User: How can an antibody grip a helical surface crowded with charges of both signs and offering little exposed hydrophobic area? The site belongs to a bacterial HTH cro/C1-type domain-containing protein.

Target: MPIDDLTALGQKMREARKGKSLTQQELSDLSHVSVKQIAKIEKGQMNPSFLILKALAKVLPISLDSLINPDVSPEDEGAGQMKMLYCSCPSEMRETLLHHTQETMKELTELSEKFETN

Starting Fv: VH: EVQLLESGGGLVQPGGSLRLSCAASGFTSDDDTDSWVRQAPGKGLEWVSSISYDGSAIYYADSVKGRFTISRDNSKNTLYLQMNSLRAEDTAVYYCARNDFSNYSDESDPNVWGQGTTVTVSS VL: QAVLTQPASLSASPGASASLTCTLRSGINVLERVIYWYQQKPGSPPQYLLRYLNDSIKQQGSGVPSRFSGSKDASANAGILLISGLQSEDEADYYCMIIYNYKWVFGGGTKLTVL

Modelled complex:
């Protein structure tokens, strides 16, 4: 719901729960958040506390950033793709991945500046 | 008990279009997700598309994205798959299936399938 | 790399047990995924058998005999469908499925022959 942040949160949580193939009761069992609270949050009828959101996020891939910035452009889809690549990288290789990405960005910036001055 | 019945299959030329329907009877939950799954002759199962009850979440397999459109009419309890720009590799039996992610009842399955409808794409 | 891998075929004797595996790709932890199992006989649609996350979170399909059960082998990163007391009617194709990135992903299926 574009005019109600609680409705938007509820829709995202419901889809994340289905994306994990869980019923509301199963999510309740895993998160220790009551079924009543989960049902109300999913319907946009409850403003969950930070601790409730934290408990749910341990089970579900909930992105609070997407809720805060609802006018996400296609550029933010690329940001999500970059995050997914980074998170799928083994932890010992993540510094190398960041280094290569930074080098690539530096090269692209230098190319952009070269075309503008020339 | 939920029952699903597909219709609209047939023979169509490459590049053509076809619209599949899946009529549902029985209980419907707002936690339902309805899906199309296909099976090419002699092959395994391939998921095609899914739609949430209120239509707010729609997903497509990469192989059909841009060519197929899933939709539903909740007043008729009917799921649709509009298939455009059909190719020979789309030849398959198309099943509709329903997942219910709400709290269980003792008597209902969370996953129900239809009988299938055959689509043949050939010149 | 396929997301789910199943052996193409498996044979077992009547009265014995069959253990059907569904191995997840490296990077997808079997312990965190609900695995669905289906039976399909020639000329028929798939039929839902059960879903399994762990011993506390699982569900048997309506009318599915208790000799069908789910489990997991964490060391092999695999879901397991166990069919005990095999009967000739259990001869069928068996598919596993997970929902991954909101999409359904099926294994290639295992043809079970009861000799």

Advisor: It must offset the cost of stripping water from polar groups by supplying hydrogen bonds, complementary charges and close packing. All structures here are modelled, so every effect on binding is a prediction rather than a measurement. Numbering is sequential along each chain; binder residues carry VH or VL, and unprefixed residues are the target's.

User: The starting design is the baseline. What happens with VH D31Y and VH N103H? VH Asp31 forms salt bridges with Arg14 and Arg17 but lies near Glu42, while VH Asn103 hydrogen-bonds to the Gln25 backbone.

Advisor: The modelled interface deteriorates sharply, and no reliable binding mode emerges. Losing the salt bridges may outweigh any relief of repulsion from Glu42, though the histidine could also contribute.

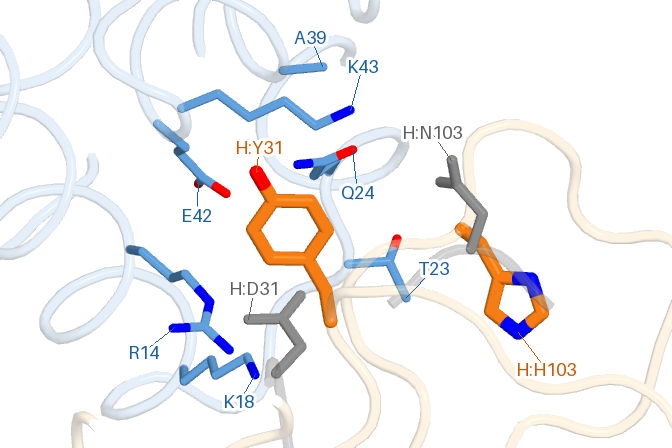
VH D31Y and VH N103H, old side chains gray and new ones orange, appear with target residues including Arg14, Thr23 and Glu42 in blue. Only one of the repeated predictions is pictured each time, with dashes for its possible hydrogen bonds; the text follows the consensus of the predictions, so the two can differ.

User: What about VH F101T, VL I99N and VL Y102K? VH Phe101 rests on Lys18 and Ser21, its backbone bonding to Arg17. Both VL residues touch Gly19, and VL Tyr102 also meets Glu15.

Advisor: The predicted effect is negative. VL Asn99 keeps Gly19 and bonds to the Lys18 backbone, but VH Thr101 only grazes the target, VL Lys102 has no lasting contact, and VH Tyr59 loses its hydrogen bond to Glu15. New polar contacts apparently cannot replace the aromatic packing.

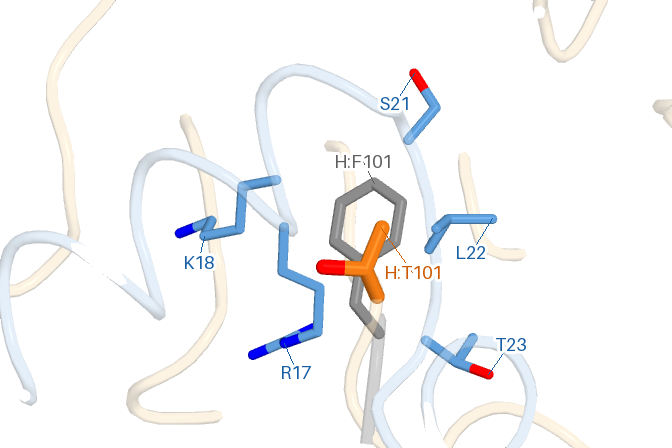
VH F101T is shown beside Arg17, Lys18 and Ser21.

User: Suppose VH F101Y comes with VH D32Q, where the aspartate only brushes Lys18?

Advisor: Predicted affinity is essentially unchanged, so the baseline stays. VH Gln32 remains peripheral, and VH Tyr101 still covers Lys18 and Ser21, though without the Arg17 bond. Keeping a ring here seems sufficient.

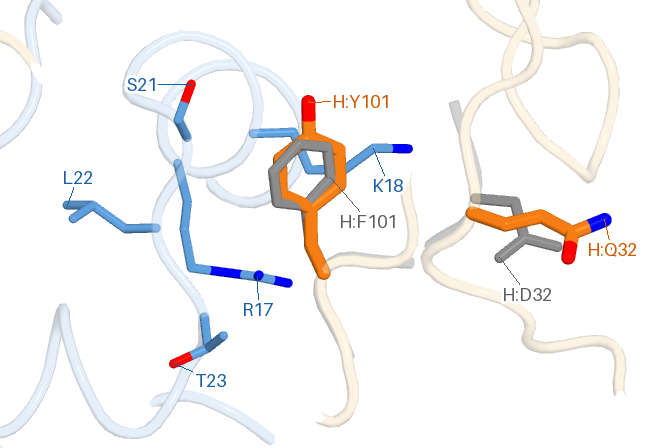
VH F101Y and VH D32Q appear with Arg17, Lys18 and Ser21.

User: Another trial combines VL I57Y, VL I99N and VL Y102I. VL Ile57 lies against Glu26 and Leu30, while the other two, in CDR-L3, cover Gly19.

Advisor: This is expected to reduce affinity greatly. The complex has no dependable arrangement, so disrupted packing at either patch is only a possible cause.

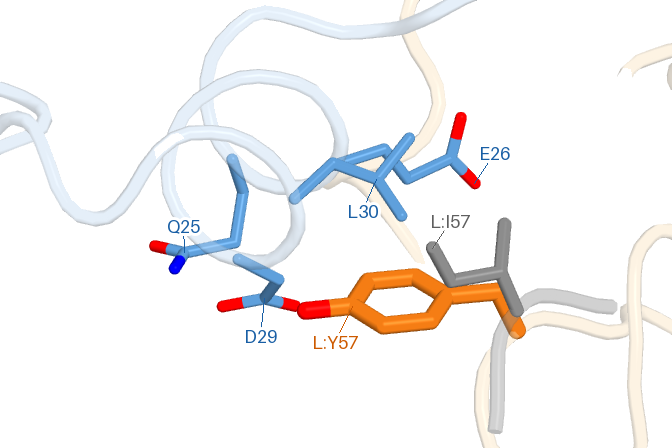
VL I57Y is overlaid on the baseline pose near Glu26 and Leu30.

User: And VH D30W, VH S52Q and VL Y36S? The VH Asp30 backbone bonds to Arg14, VH Ser52 skims Glu15 and Lys18, and VL Tyr36 presses against Ser21.

Advisor: The modelled interface deteriorates. VH Trp30 lies against Arg14 and Lys43, and VH Gln52, VH Asp54 and VH Ser56 all engage Arg14. However, VH Asp31 loses its bridge to that arginine, and VL Ser36 leaves Ser21. These losses may outweigh the additions.

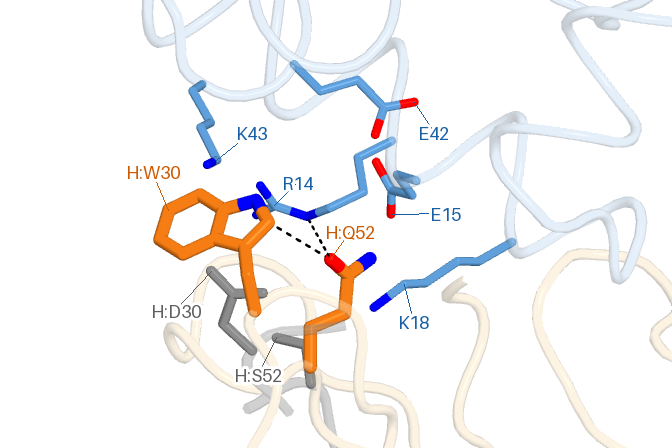
VH D30W and VH S52Q are drawn with Arg14, Lys18 and Lys43.

User: How do VH S102T, VL I57W and VL I99Q fare? The serine lightly touches Thr23, and the isoleucines cover Glu26, Leu30 and Gly19.

Advisor: The predicted effect is strongly negative, leaving the binder's placement uncertain. Longer side chains may fit poorly where the isoleucines sit, but no mutation is tested alone.

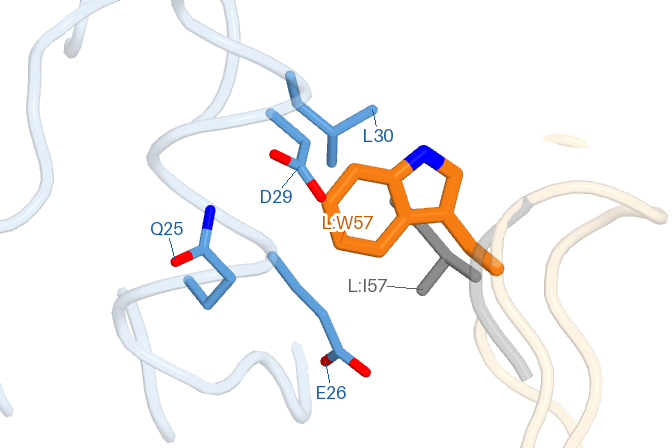
VL I57W is superimposed on the baseline pose beside Glu26 and Leu30.

User: What if VL I57Y is paired with VH A57K, whose alanine touches Glu15?

Advisor: The pair is expected to reduce affinity. VH Lys57 meets Glu15 without forming a salt bridge, and VH Tyr59 loses its bond there. VL Tyr57 contacts Gln25, Glu26 and Asp29 but gives up Leu30. Either loss could matter.

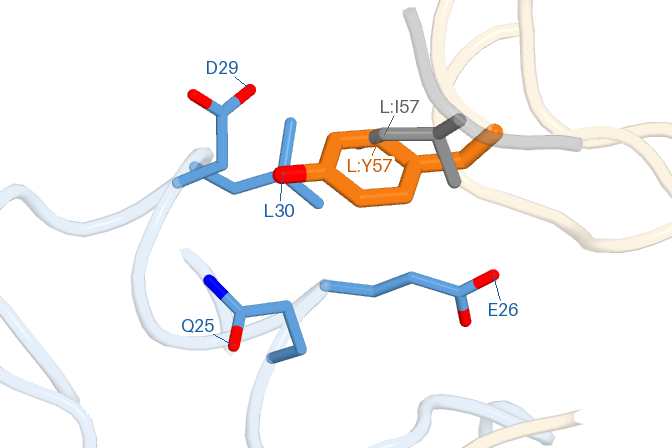
VL I57Y appears with Gln25, Glu26, Asp29 and Leu30.

User: Consider VH F101V with VL R51T. Besides the ring on Lys18 and Ser21, this replaces a framework arginine that pairs with Glu26 and bonds to the Ser21 backbone.

Advisor: The modelled interface deteriorates severely, with no trustworthy pose. Threonine cannot reproduce the salt bridge and valine offers less surface, so both may contribute.

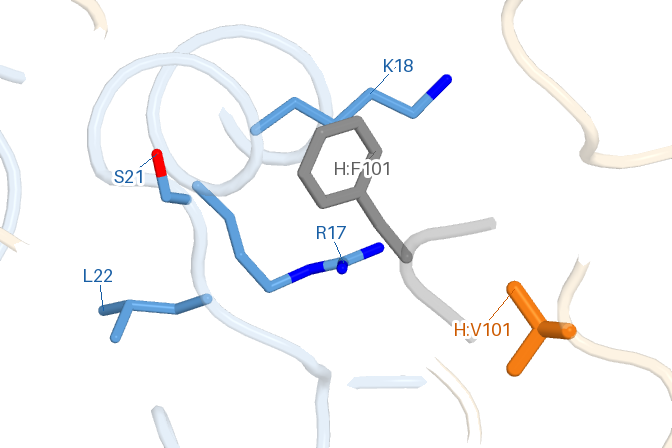
VH F101V is placed on the baseline pose near Lys18 and Ser21.

User: What of VH Y104E and VL V34T? The tyrosine touches Thr23 and hydrogen-bonds to Glu26; the valine sits against Ser21.

Advisor: A large reduction in affinity is expected, and the new contacts cannot be assigned. Glutamate might repel Glu26, while threonine puts a hydroxyl into a previously nonpolar side chain.

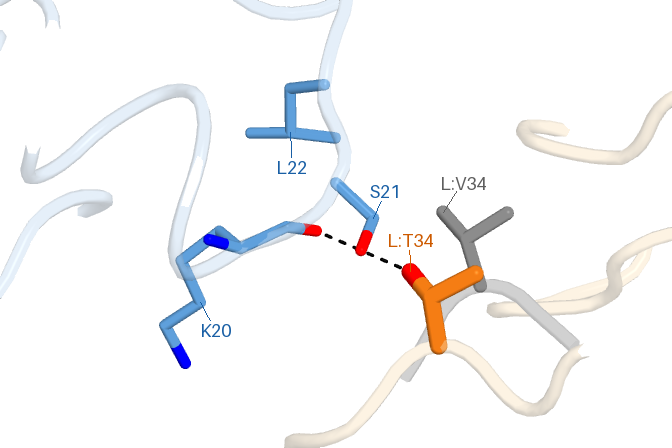
VL V34T is shown with Lys20, Ser21 and Leu22.

User: And VH D32R, VL V34N and VL Y102N? The original residues respectively graze Lys18, touch Ser21, and cover Glu15 and Gly19.

Advisor: Here the predicted effect is heavily negative. No convincing complex forms in the model, perhaps because the asparagines sacrifice packing or the arginine approaches positively charged Lys18.

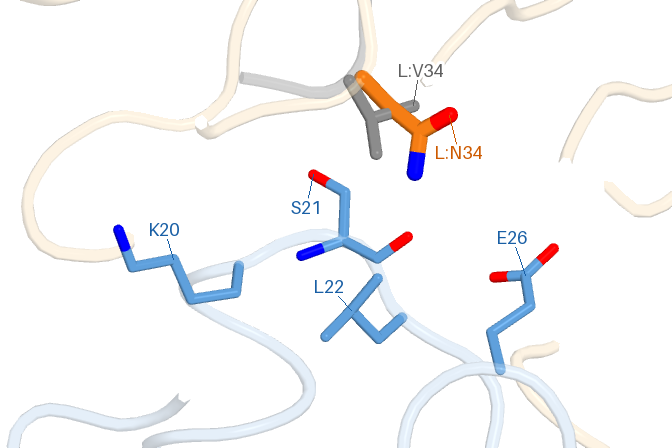
VL V34N is overlaid on the baseline pose beside Lys20, Ser21 and Leu22.

User: What follows from VH F101R and VH Y104D, replacing the CDR-H3 rings at Lys18 and Thr23?

Advisor: They are expected to reduce affinity substantially, and the pose is unresolved. Charge repulsion is plausible, since the baseline geometry would put arginine near Arg17 and Lys18, and aspartate near Glu26.

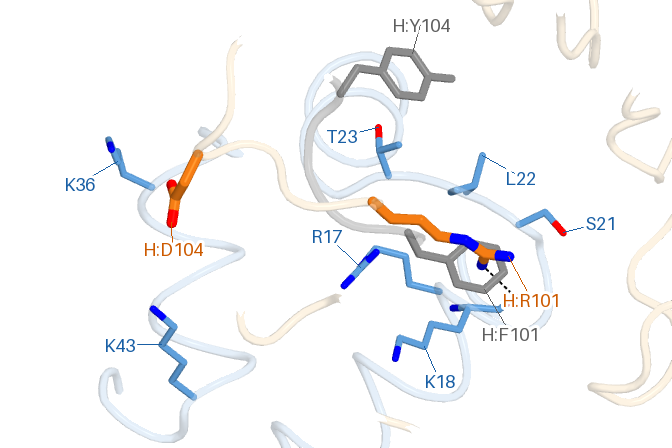
VH F101R and VH Y104D appear with Arg17, Lys18 and Thr23.

User: How about VH A57F and VH N103D? The alanine contacts Glu15, and the asparagine bonds to the Gln25 backbone.

Advisor: The modelled interface improves, and both mutations enter the baseline. VH Phe57 spans Gln11 and Glu15. VH Asp103 keeps the backbone bond, nestles against Gln25 and adds a hydrogen bond to Thr23. Carboxylates often suit the start of a helix, as here, but the wider aromatic contact could equally explain the gain.

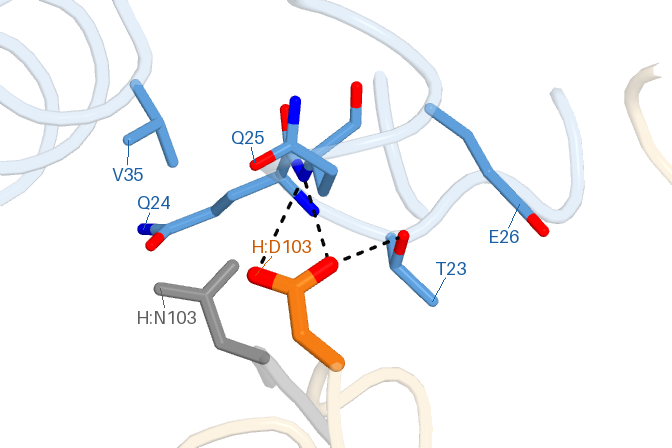
VH N103D is drawn beside Thr23, Gln24 and Gln25.

User: On that baseline, what do VL Y36N and VL Y102H do? The first tyrosine touches Ser21; the second now covers Glu15, Ala16 and Gly19.

Advisor: Their predicted effect is strongly negative. VL Asn36 scarcely reaches Ser21, and VL His102 retains only Glu15. Although VH Asp31 gains a salt bridge to Lys18, reduced coverage of the small target residues probably costs more.

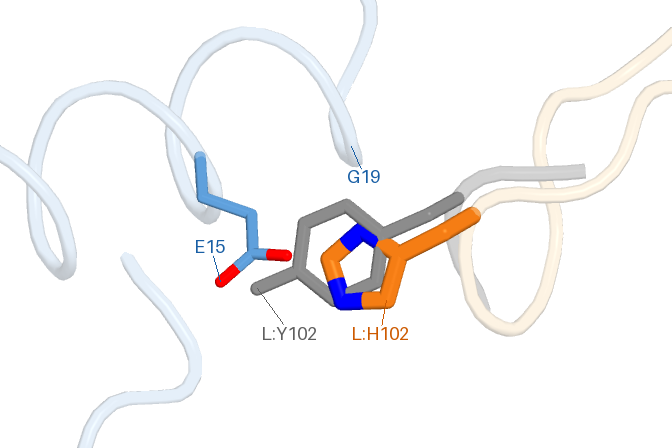
VL Y102H appears near Glu15 and Gly19, with the previous binder laid onto the new pose.

User: What about VH P110M and VL R33Y? The proline has no persistent target contact, and the arginine lies near Lys20.

Advisor: This pair is expected to enhance affinity and is carried forward. VH Met110 only brushes Thr23, as VL Tyr33 does Lys20. The VL Glu32 backbone now bonds to Lys20 and VH Phe101 reaches Leu22, while VH Thr33 loses its bond to Lys18. Relief of repulsion from Lys20 is a likely contributor, though the trial does not isolate it.

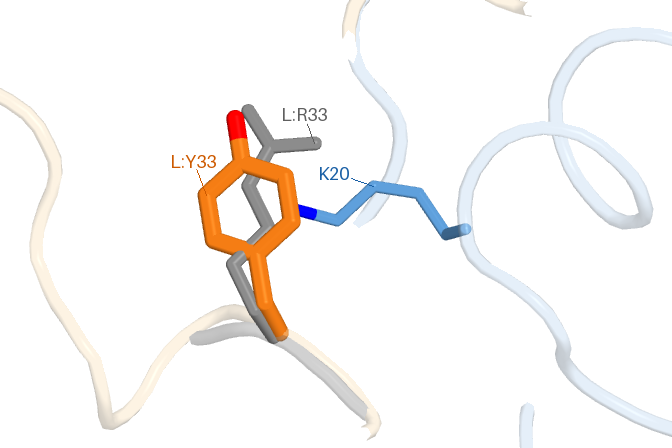
VL R33Y is shown beside Lys20.

User: Suppose VH S108Y accompanies VL V34T? The serine makes no regular contact, while the valine rests on Ser21.

Advisor: The modelled interface deteriorates greatly, with no settled binding geometry. A second poor result involving VL V34T suggests that the valine matters, although each came with another mutation.

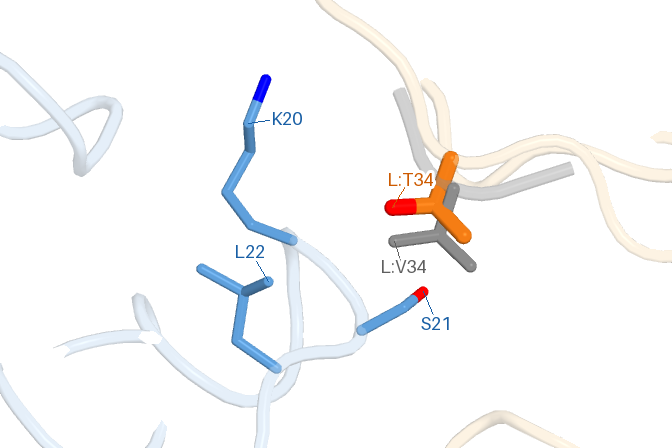
VL V34T is superimposed on the baseline pose near Lys20, Ser21 and Leu22.

User: And VH N99I, VH Y104K and VH S105P? In this baseline, none of the three original residues holds a contact with the target.

Advisor: The predicted effect is positive, and all three join the baseline. The new residues make no sustained contact either, but VH Thr33 and the VH Asp32 backbone gain hydrogen bonds to Lys18, while VH Phe101 leaves Leu22. Direct contacts do not explain the gain; a change in CDR-H3 shape might.

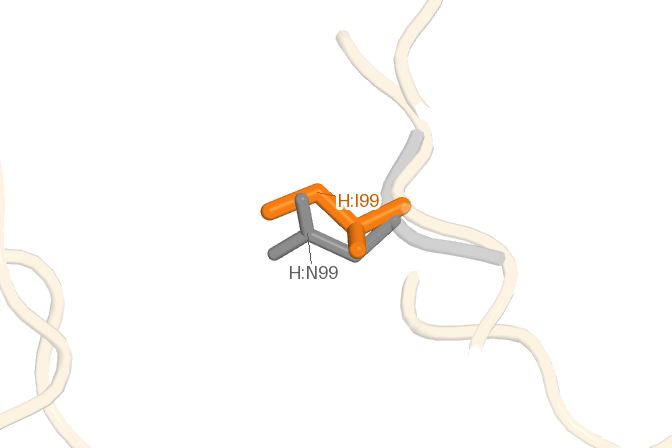
VH N99I is shown with no target residue close enough to draw.

User: Which design comes out best overall?

Advisor: The one carrying VH A57F, N99I, N103D, Y104K, S105P and P110M, together with VL R33Y. It is predicted to be far better than the start, and its interface is modelled with confidence.

Final Fv: VH: EVQLLESGGGLVQPGGSLRLSCAASGFTSDDDTDSWVRQAPGKGLEWVSSISYDGSFIYYADSVKGRFTISRDNSKNTLYLQMNSLRAEDTAVYYCARIDFSDKPDESDMNVWGQGTTVTVSS VL: QAVLTQPASLSASPGASASLTCTLRSGINVLEYVIYWYQQKPGSPPQYLLRYLNDSIKQQGSGVPSRFSGSKDASANAGILLISGLQSEDEADYYCMIIYNYKWVFGGGTKLTVL

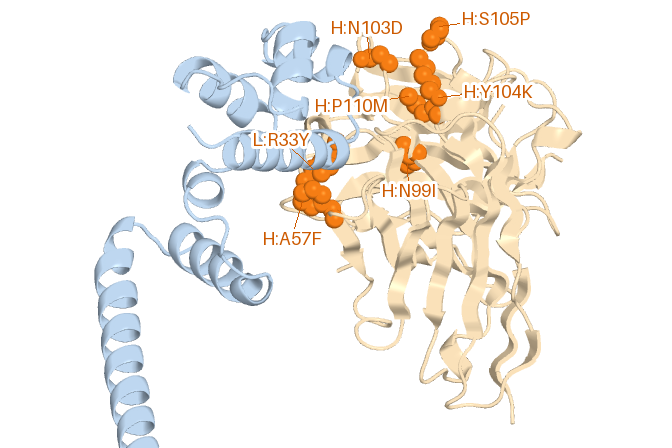
The whole final complex shows the target in pale blue, the binder in pale orange and the side chains changed from the start as orange spheres.

User: So what does this target want from a binder?

Advisor: The predictions favor aromatic and aliphatic packing across this charged surface. That means rings at VH 57 against Gln11 and Glu15, at VH 101 over Lys18 and Ser21, and at VL 102, where tyrosine covers Glu15, Ala16 and Gly19. VL Val34 and VL Tyr36 meet Ser21, VL Ile99 covers Gly19, and VL Ile57 lies on Glu26 and Leu30.

They also favor well-placed polar partners: VH Asp31 for Arg17, VH Thr33 for Lys18, VH Tyr59 for Glu15, VH Asp103 for Thr23 and the Gln25 backbone, and VL Arg51 for Glu26 and the Ser21 backbone.

They disfavor small or polar replacements at the packing positions, bulky rings at VL 57, removal of the established salt bridges, and probably positive charge beside Lys20. Because every trial changes several residues, these preferences remain inferences from combinations.